# Side-chain swaps in a nanobody against a Pseudomonas acyl carrier protein

The nanobody covered a mostly helical patch on a putative acyl carrier protein from Pseudomonas, where aromatic and aliphatic side chains lie among charged ones. All structures and outcomes here were computed, not measured, and may be mistaken.

Target: MDKKTTIKHWLVAYIADLVGIDQAEVAQDVPFSTFGLDSAAVIGMTGDLSDWLSTEIDPTVVYEHPTIEALATHAWEASETAAA

Starting nanobody: QVQLQESGGGLVQAGDSLRLSCAASGRTVIPAAMGWFRQAPGKEREFVAGIIALDDSTHYADFVKGRFTISRDNVKNTVYLQMNSLKPEDTAVYYCAAHRKRPLDGGWGDADYWGQGTQVTVSS

Modelled complex:
Amino acid sequence: MDKKTTIKHWLVAYIADLVGIDQAEVAQDVPFSTFGLDSAAVIGMTGDLSDWLSTEIDPTVVYEHPTIEALATHAWEASETAAA
Amino acid sequence: QVQLQESGGGLVQAGDSLRLSCAASGRTVIPAAMGWFRQAPGKEREFVAGIIALDDSTHYADFVKGRFTISRDNVKNTVYLQMNSLKPEDTAVYYCAAHRKRPLDGGWGDADYWGQGTQVTVSS
């Protein structure tokens, strides 16, 4: 499984656990606010993702990348740059 | 928090195979890395194998010599240790370990979470 897909699965699992829904119900192309997540929750999630990747991700990127798909793409690109 | 549950241990004969499983559960359900350690009576706990979730890269202790294979299930946050050609020297309690951050350069022993262990006994 490729790295971007793995990051998407991490985000799906994280959000499903946080809001108490099935992972299959976590749409990857909708804003995080769709799940009822406030800014503090989304910033915290981004920090946990940064730790998981061992890559610094500015938490404010969620405002430019407000979906699982967009954030995972950004995180994957950041992880590839840091690995170089 | 993450909870780790090992299974699959038991009593086997030398030369047999055994497959250990470790399931991770909890609020953050996908650890960055998972691994196996073992401890025989009167010995220090030692690294056996580790796997990185992001890219499935694997690391093995030298004594494994290709006899053990670590793998994971992409969906279930479960890690496996396939142990082939078992020897009496492999007799130990096997512990699952999980890392919140990817371990670097031999940091496998600094895991954030540890299981209770499963006994593997290999008779001659």

Numbering runs sequentially along each chain, not by an antibody scheme. Initially, the binder's CDR1 loop met target His9, Trp10 and Trp52, CDR2 met target Lys3, Ile7, Trp52 and Leu53, CDR3 met target Asp51, and the framework touched target Met1. Every swap was made in the binder, and each mutant was compared with the parent sequence, meaning the best design up to that point.

1. The first mutant changed valine 29 to isoleucine in CDR1, where the valine only grazed target Ala13. Predicted binding strength was higher than for the parent sequence, and the swap was kept. Ile29 packed against target Tyr14 and Asp17, probably helped by its extra carbon. Nearby, binder Arg27 gained a salt bridge to target Asp17, and binder Thr28 a hydrogen bond to the backbone of target Ala13.

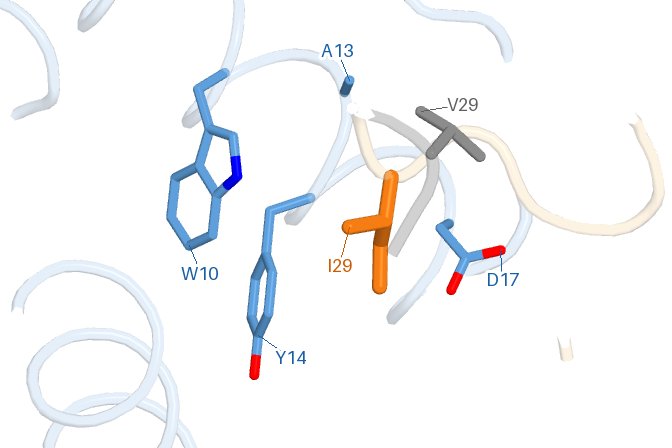
Valine 29 to isoleucine is shown near target Trp10, Ala13, Tyr14 and Asp17, with the old side chain gray, the new one orange and target residues blue. These views use one predicted model apiece and draw its polar contacts as dashes; the discussion ignores those that don't recur across predictions.

2. Swapping arginine 27 to threonine replaced the CDR1 residue paired with target Asp17. This mutant performed worse than the parent sequence in the model. Thr27 made no lasting contact, and binder Thr28 lost its hydrogen bonds to the target backbone. A short, neutral side chain presumably could not stand in for a long, charged one.

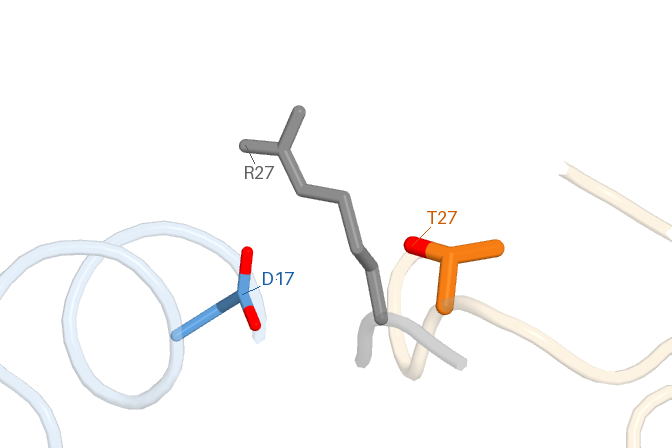
Arginine 27 to threonine is shown with target Asp17.

3. Next came proline 31 to valine, at a CDR1 position whose backbone hydrogen-bonded to target Trp52. Predicted affinity climbed, and this mutant became the parent sequence. Val31 kept that bond, binder Ile29 gained packing and a backbone hydrogen bond with target Trp10, and binder Arg27 switched from target Asp17 to Asp48. Removing the rigid proline ring may have let the loop settle differently.

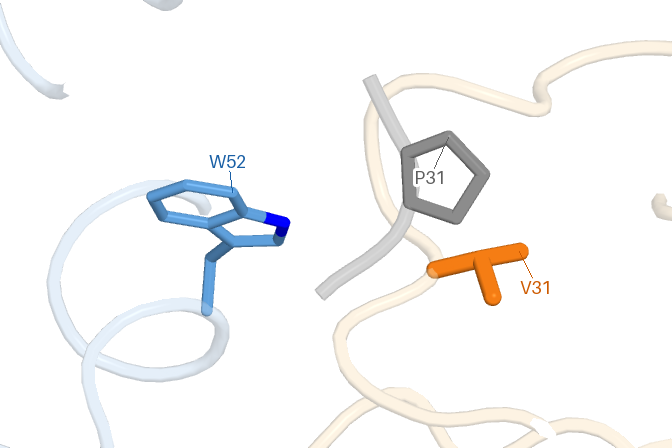
Proline 31 to valine is shown with target Trp52.

4. The swap of alanine 32 to leucine enlarged a CDR1 side chain resting on target Trp52. According to the model, it probably impaired recognition severely. No reliable binding pose emerged, suggesting too little room for leucine beside the tryptophan.

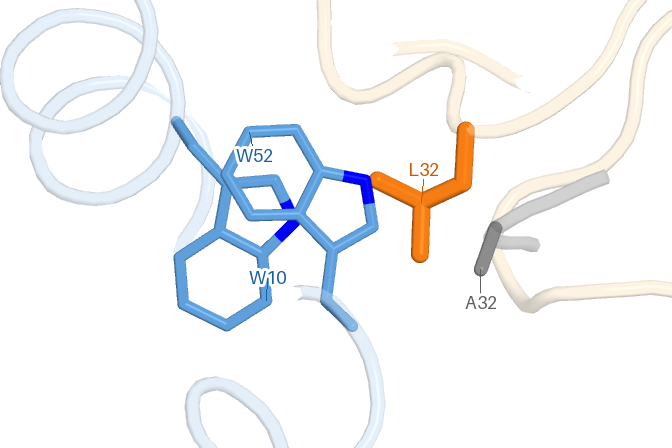
Alanine 32 to leucine is shown with target Trp10 and Trp52.

5. This mutant combined valine 31 to aspartate with alanine 53 to aspartate. The valine's backbone bonded to target Trp52, and the alanine, in CDR2, packed on the same residue. The pair seemed to hurt predicted binding badly, and the complex could not be modelled with confidence. Burying negative charge near an aromatic ring may have been costly, though neither swap was tested alone.

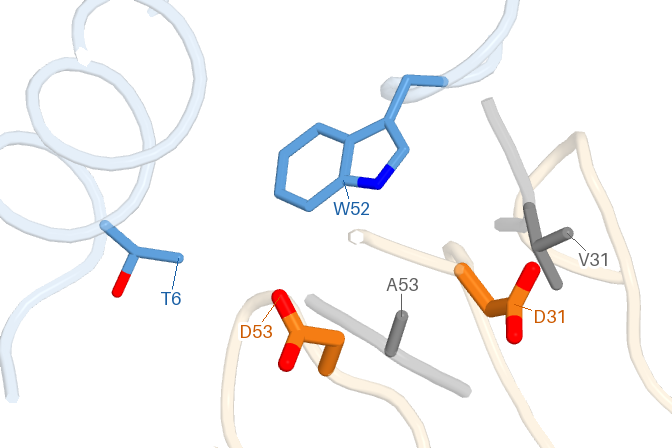
Valine 31 to aspartate and alanine 53 to aspartate are shown with target Thr6 and Trp52.

6. Alanine 32 to leucine was then paired with alanine 53 to leucine, enlarging both alanines that lay against target Trp52. Computed binding strength was far below that of the parent sequence, with no dependable pose. The swap at binder position 32 had been very damaging by itself, so this mutant revealed little about position 53.

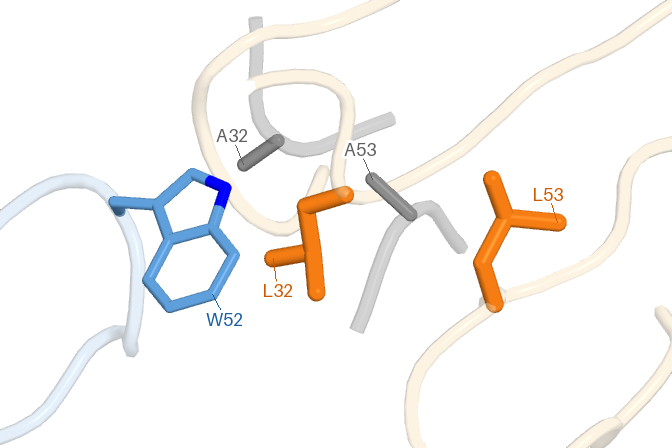
Alanine 32 to leucine and alanine 53 to leucine are shown with target Trp52.

7. Isoleucine 30 to methionine was combined with arginine 100 to leucine. The isoleucine packed on target Asp48, while the CDR3 arginine formed salt bridges with target Asp48 and Asp51. The mutant was predicted to perform on par with the parent sequence, which stayed in place. Met30 packed on target Tyr14 and Asp48, Leu100 only brushed target Asp51 and Trp52, and binder Arg27 returned to target Asp17. New packing may have offset the lost charge pairs, or those pairs may have contributed little.

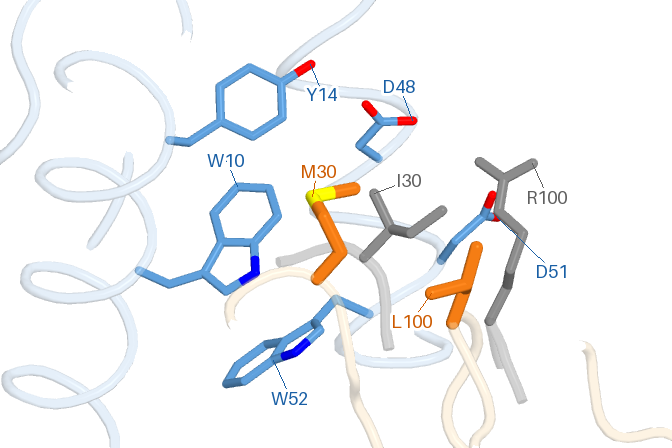
Isoleucine 30 to methionine and arginine 100 to leucine are shown with target Trp10, Tyr14, Asp48, Asp51 and Trp52.

8. Swapping leucine 54 to glutamine altered a CDR2 residue nestled against target Lys3, Thr6, Trp52 and Leu53. Modelled affinity fell sharply. Gln54 retained only the contact with target Trp52, and binder Ala53 lost its own contact there. A polar amide was probably a poor match for a site lined by rings and hydrocarbon chains.

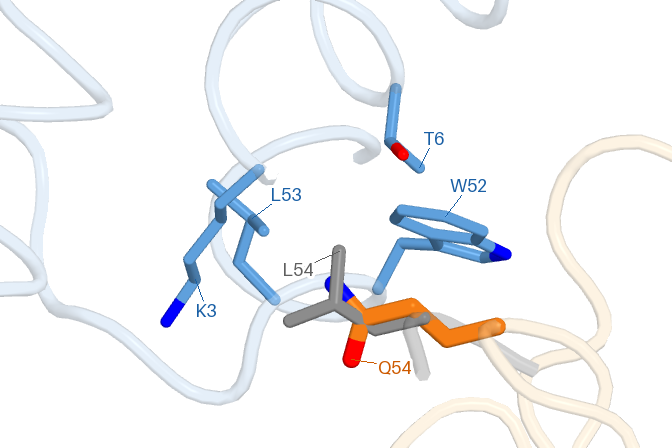
Leucine 54 to glutamine is shown with target Lys3, Thr6, Trp52 and Leu53.

9. The swap of isoleucine 30 to lysine put a positive charge where the binder packed on target Asp48. The model indicated that this probably weakened recognition. Lys30 did form a salt bridge with that aspartate, but binder Arg27 and Arg100 both lost theirs to it. The lysine apparently competed for a partner already in use.

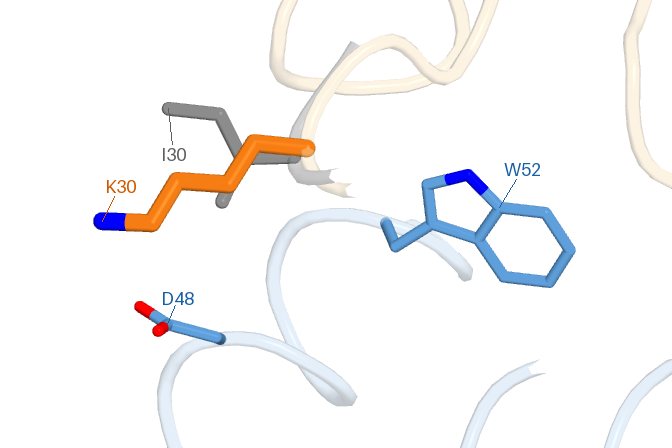
Isoleucine 30 to lysine is shown with target Asp48 and Trp52.

10. Next was arginine 100 to tryptophan, replacing the side chain that bridged target Asp48 and Asp51. It seemed to hurt computed binding greatly, leaving no trustworthy pose. Since leucine had been tolerated here alongside Met30, the bulky, rigid ring was a likelier cause than loss of charge alone.

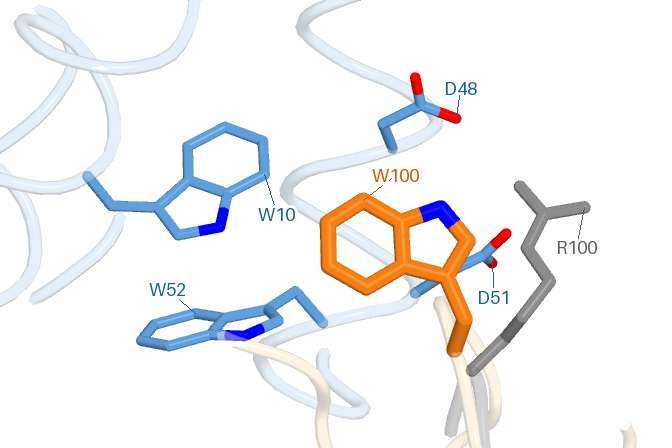
Arginine 100 to tryptophan, laid onto the earlier design's pose, is shown with target Trp10, Asp48, Asp51 and Trp52.

11. Changing leucine 54 to lysine revisited the residue packed against target Lys3, Thr6, Trp52 and Leu53. Predicted binding strength was much lower than for the parent sequence, and the model found no convincing complex. The new charge would probably have been partly buried and repelled by target Lys3.

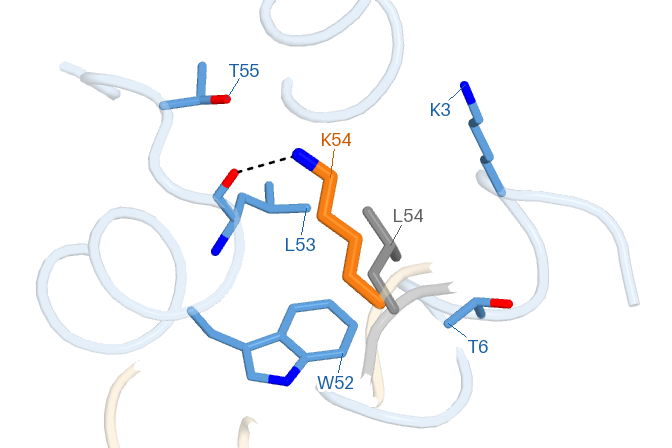
Leucine 54 to lysine is shown with target Lys3, Thr6, Trp52, Leu53 and Thr55.

12. This mutant joined isoleucine 29 to phenylalanine with leucine 54 to glutamine. The isoleucine packed on target Trp10 and Tyr14, and the leucine occupied its site beside target Trp52. In the model it performed far worse than the parent sequence and had no reliable pose. Gln54 alone had been very costly, so the phenylalanine's effect remained unknown.

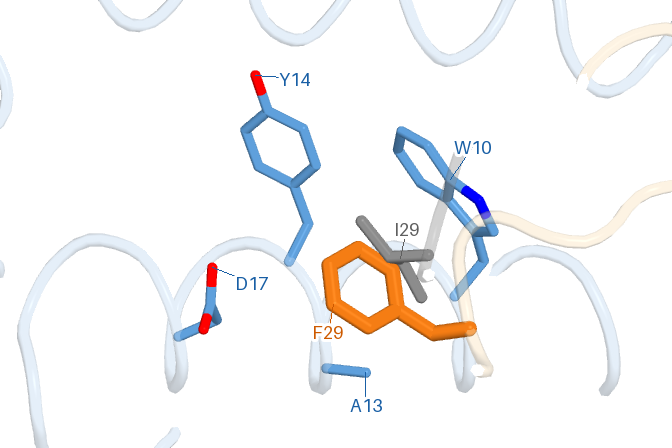
Isoleucine 29 to phenylalanine is shown with target Trp10, Ala13, Tyr14 and Asp17.

13. With isoleucine 30 to tryptophan, a large ring replaced the side chain touching target Asp48. Predicted affinity dropped. Trp30 packed on target Trp10 and Tyr14, but binder Arg27 and Arg100 lost their salt bridges to target Asp48, with the former moving to target Asp17. The aromatic packing apparently did not repay the rearrangement around it.

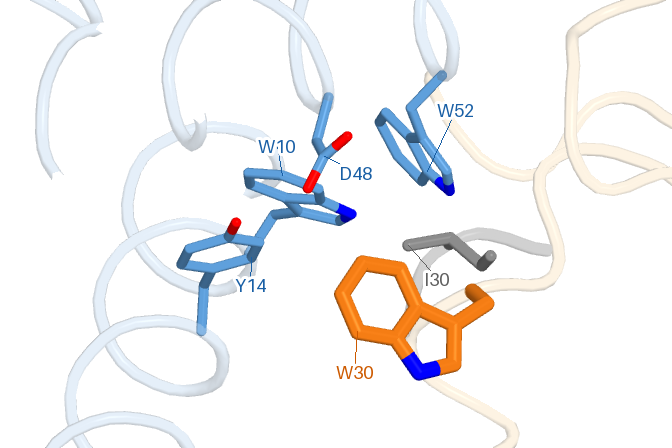
Isoleucine 30 to tryptophan is shown with target Trp10, Tyr14, Asp48 and Trp52.

14. The swap of arginine 27 to histidine changed a residue now paired with target Asp48. By the model's estimate, it probably impaired recognition. His27 merely skimmed target Asp17. Like threonine, the shorter and mostly neutral histidine seemed unable to replace arginine's reach and charge.

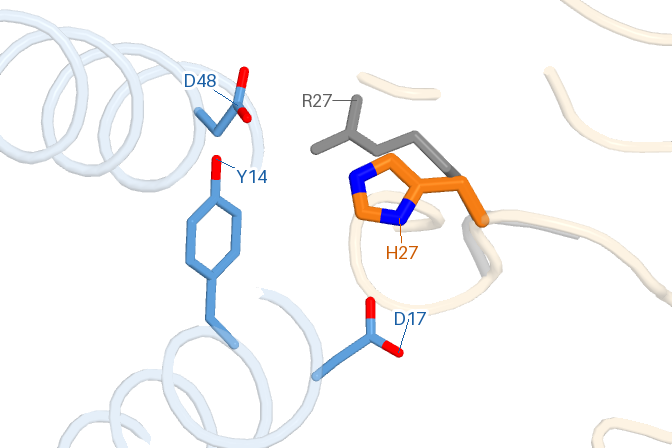
Arginine 27 to histidine is shown with target Tyr14, Asp17 and Asp48.

15. Lysine 101 to arginine and alanine 111 to proline were made together in CDR3. The lysine packed on target Asp51, while the alanine had no persistent target contact. The pair seemed to help predicted binding, and both swaps entered the parent sequence. Arg101 added a salt bridge to target Asp51, binder Arg102 shifted its packing from target Ser54 to Leu53, and binder Leu104 settled on target Ser54. Pro111 stayed off the target but may have stiffened the loop, so the credit could not be divided.

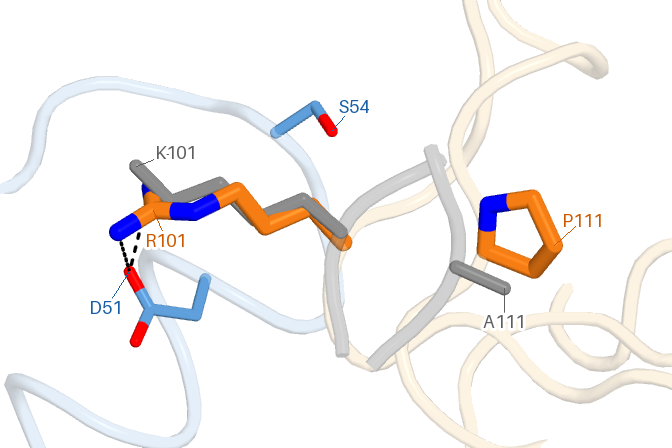
Lysine 101 to arginine and alanine 111 to proline are shown with target Asp51 and Ser54.

16. Swapping leucine 54 to alanine shortened the side chain lying against target Lys3, Thr6, Trp52 and Leu53. Modelled binding strength was lower than for the parent sequence. Ala54 reached only target Trp52, and binder Arg102 traded a hydrogen bond to the backbone of target Leu53 for one to that of Asp51. Alanine probably underfilled the site, though without the added cost of a polar group.

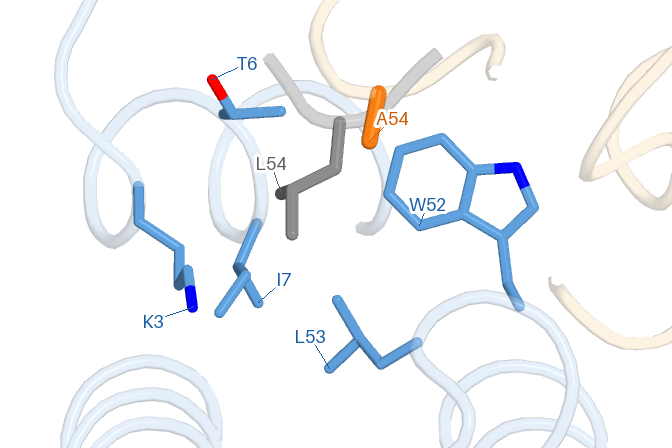
Leucine 54 to alanine is shown with target Lys3, Thr6, Ile7, Trp52 and Leu53.

17. Leucine 54 to methionine was paired with arginine 102 to tyrosine. The leucine held its usual site, while the arginine, close to the like charge of target Lys3, packed on target Leu53 and hydrogen-bonded with Leu53 and Ser54. The mutant was predicted to perform far worse than the parent sequence. Met54 kept the leucine's partners except target Thr6, Tyr102 kept only its backbone bond to target Ser54, and binder Ala53 lost contact with target Trp52. Lost contacts apparently outweighed any relief of repulsion, but either swap could have been responsible.

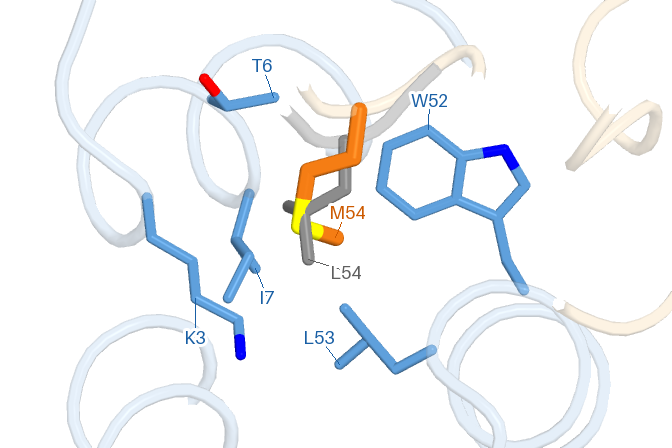
Leucine 54 to methionine is shown with target Lys3, Thr6, Ile7, Trp52 and Leu53.

The best design overall was mutant 15, which carried valine 29 to isoleucine, proline 31 to valine, lysine 101 to arginine and alanine 111 to proline. It was predicted to bind far better than the starting nanobody, with a confidently modelled interface.

Final nanobody: QVQLQESGGGLVQAGDSLRLSCAASGRTIIVAAMGWFRQAPGKEREFVAGIIALDDSTHYADFVKGRFTISRDNVKNTVYLQMNSLKPEDTAVYYCAAHRRRPLDGGWGDPDYWGQGTQVTVSS

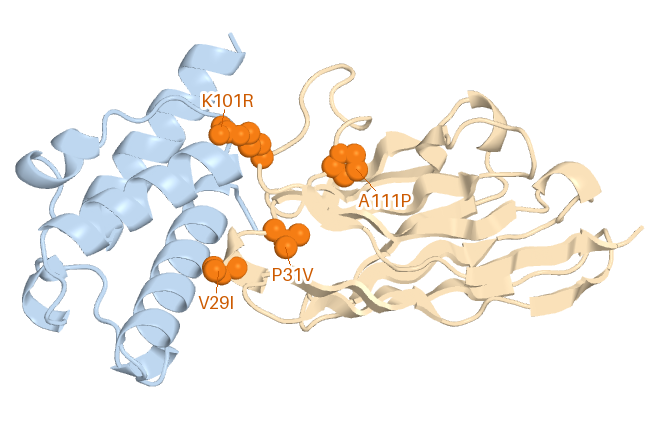
The whole final complex is shown with the target pale blue, the binder pale orange and the side chains that differ from the start as orange spheres.

The predictions favored a binder fitted closely around target Trp52, with small alanines at binder positions 32 and 53, valine rather than proline at 31, and leucine at 54 reaching target Lys3, Thr6 and Leu53. They also favored isoleucine at binder position 29, against target Trp10 and Tyr14, and a medium-sized hydrophobic residue at 30. Around this core, binder Arg27 and Arg100 paired with target Asp48, Arg101 paired with target Asp51, and Arg102 and Leu104 covered target Leu53 and Ser54. Of these arginines, the evidence was clearest for binder Arg27, while Arg100 appeared replaceable in one combination. The modelled results argued against extra bulk at binder position 32, tryptophan at 30 or 100, a polar, charged or small residue at 54, and a lysine at 30 competing for target Asp48.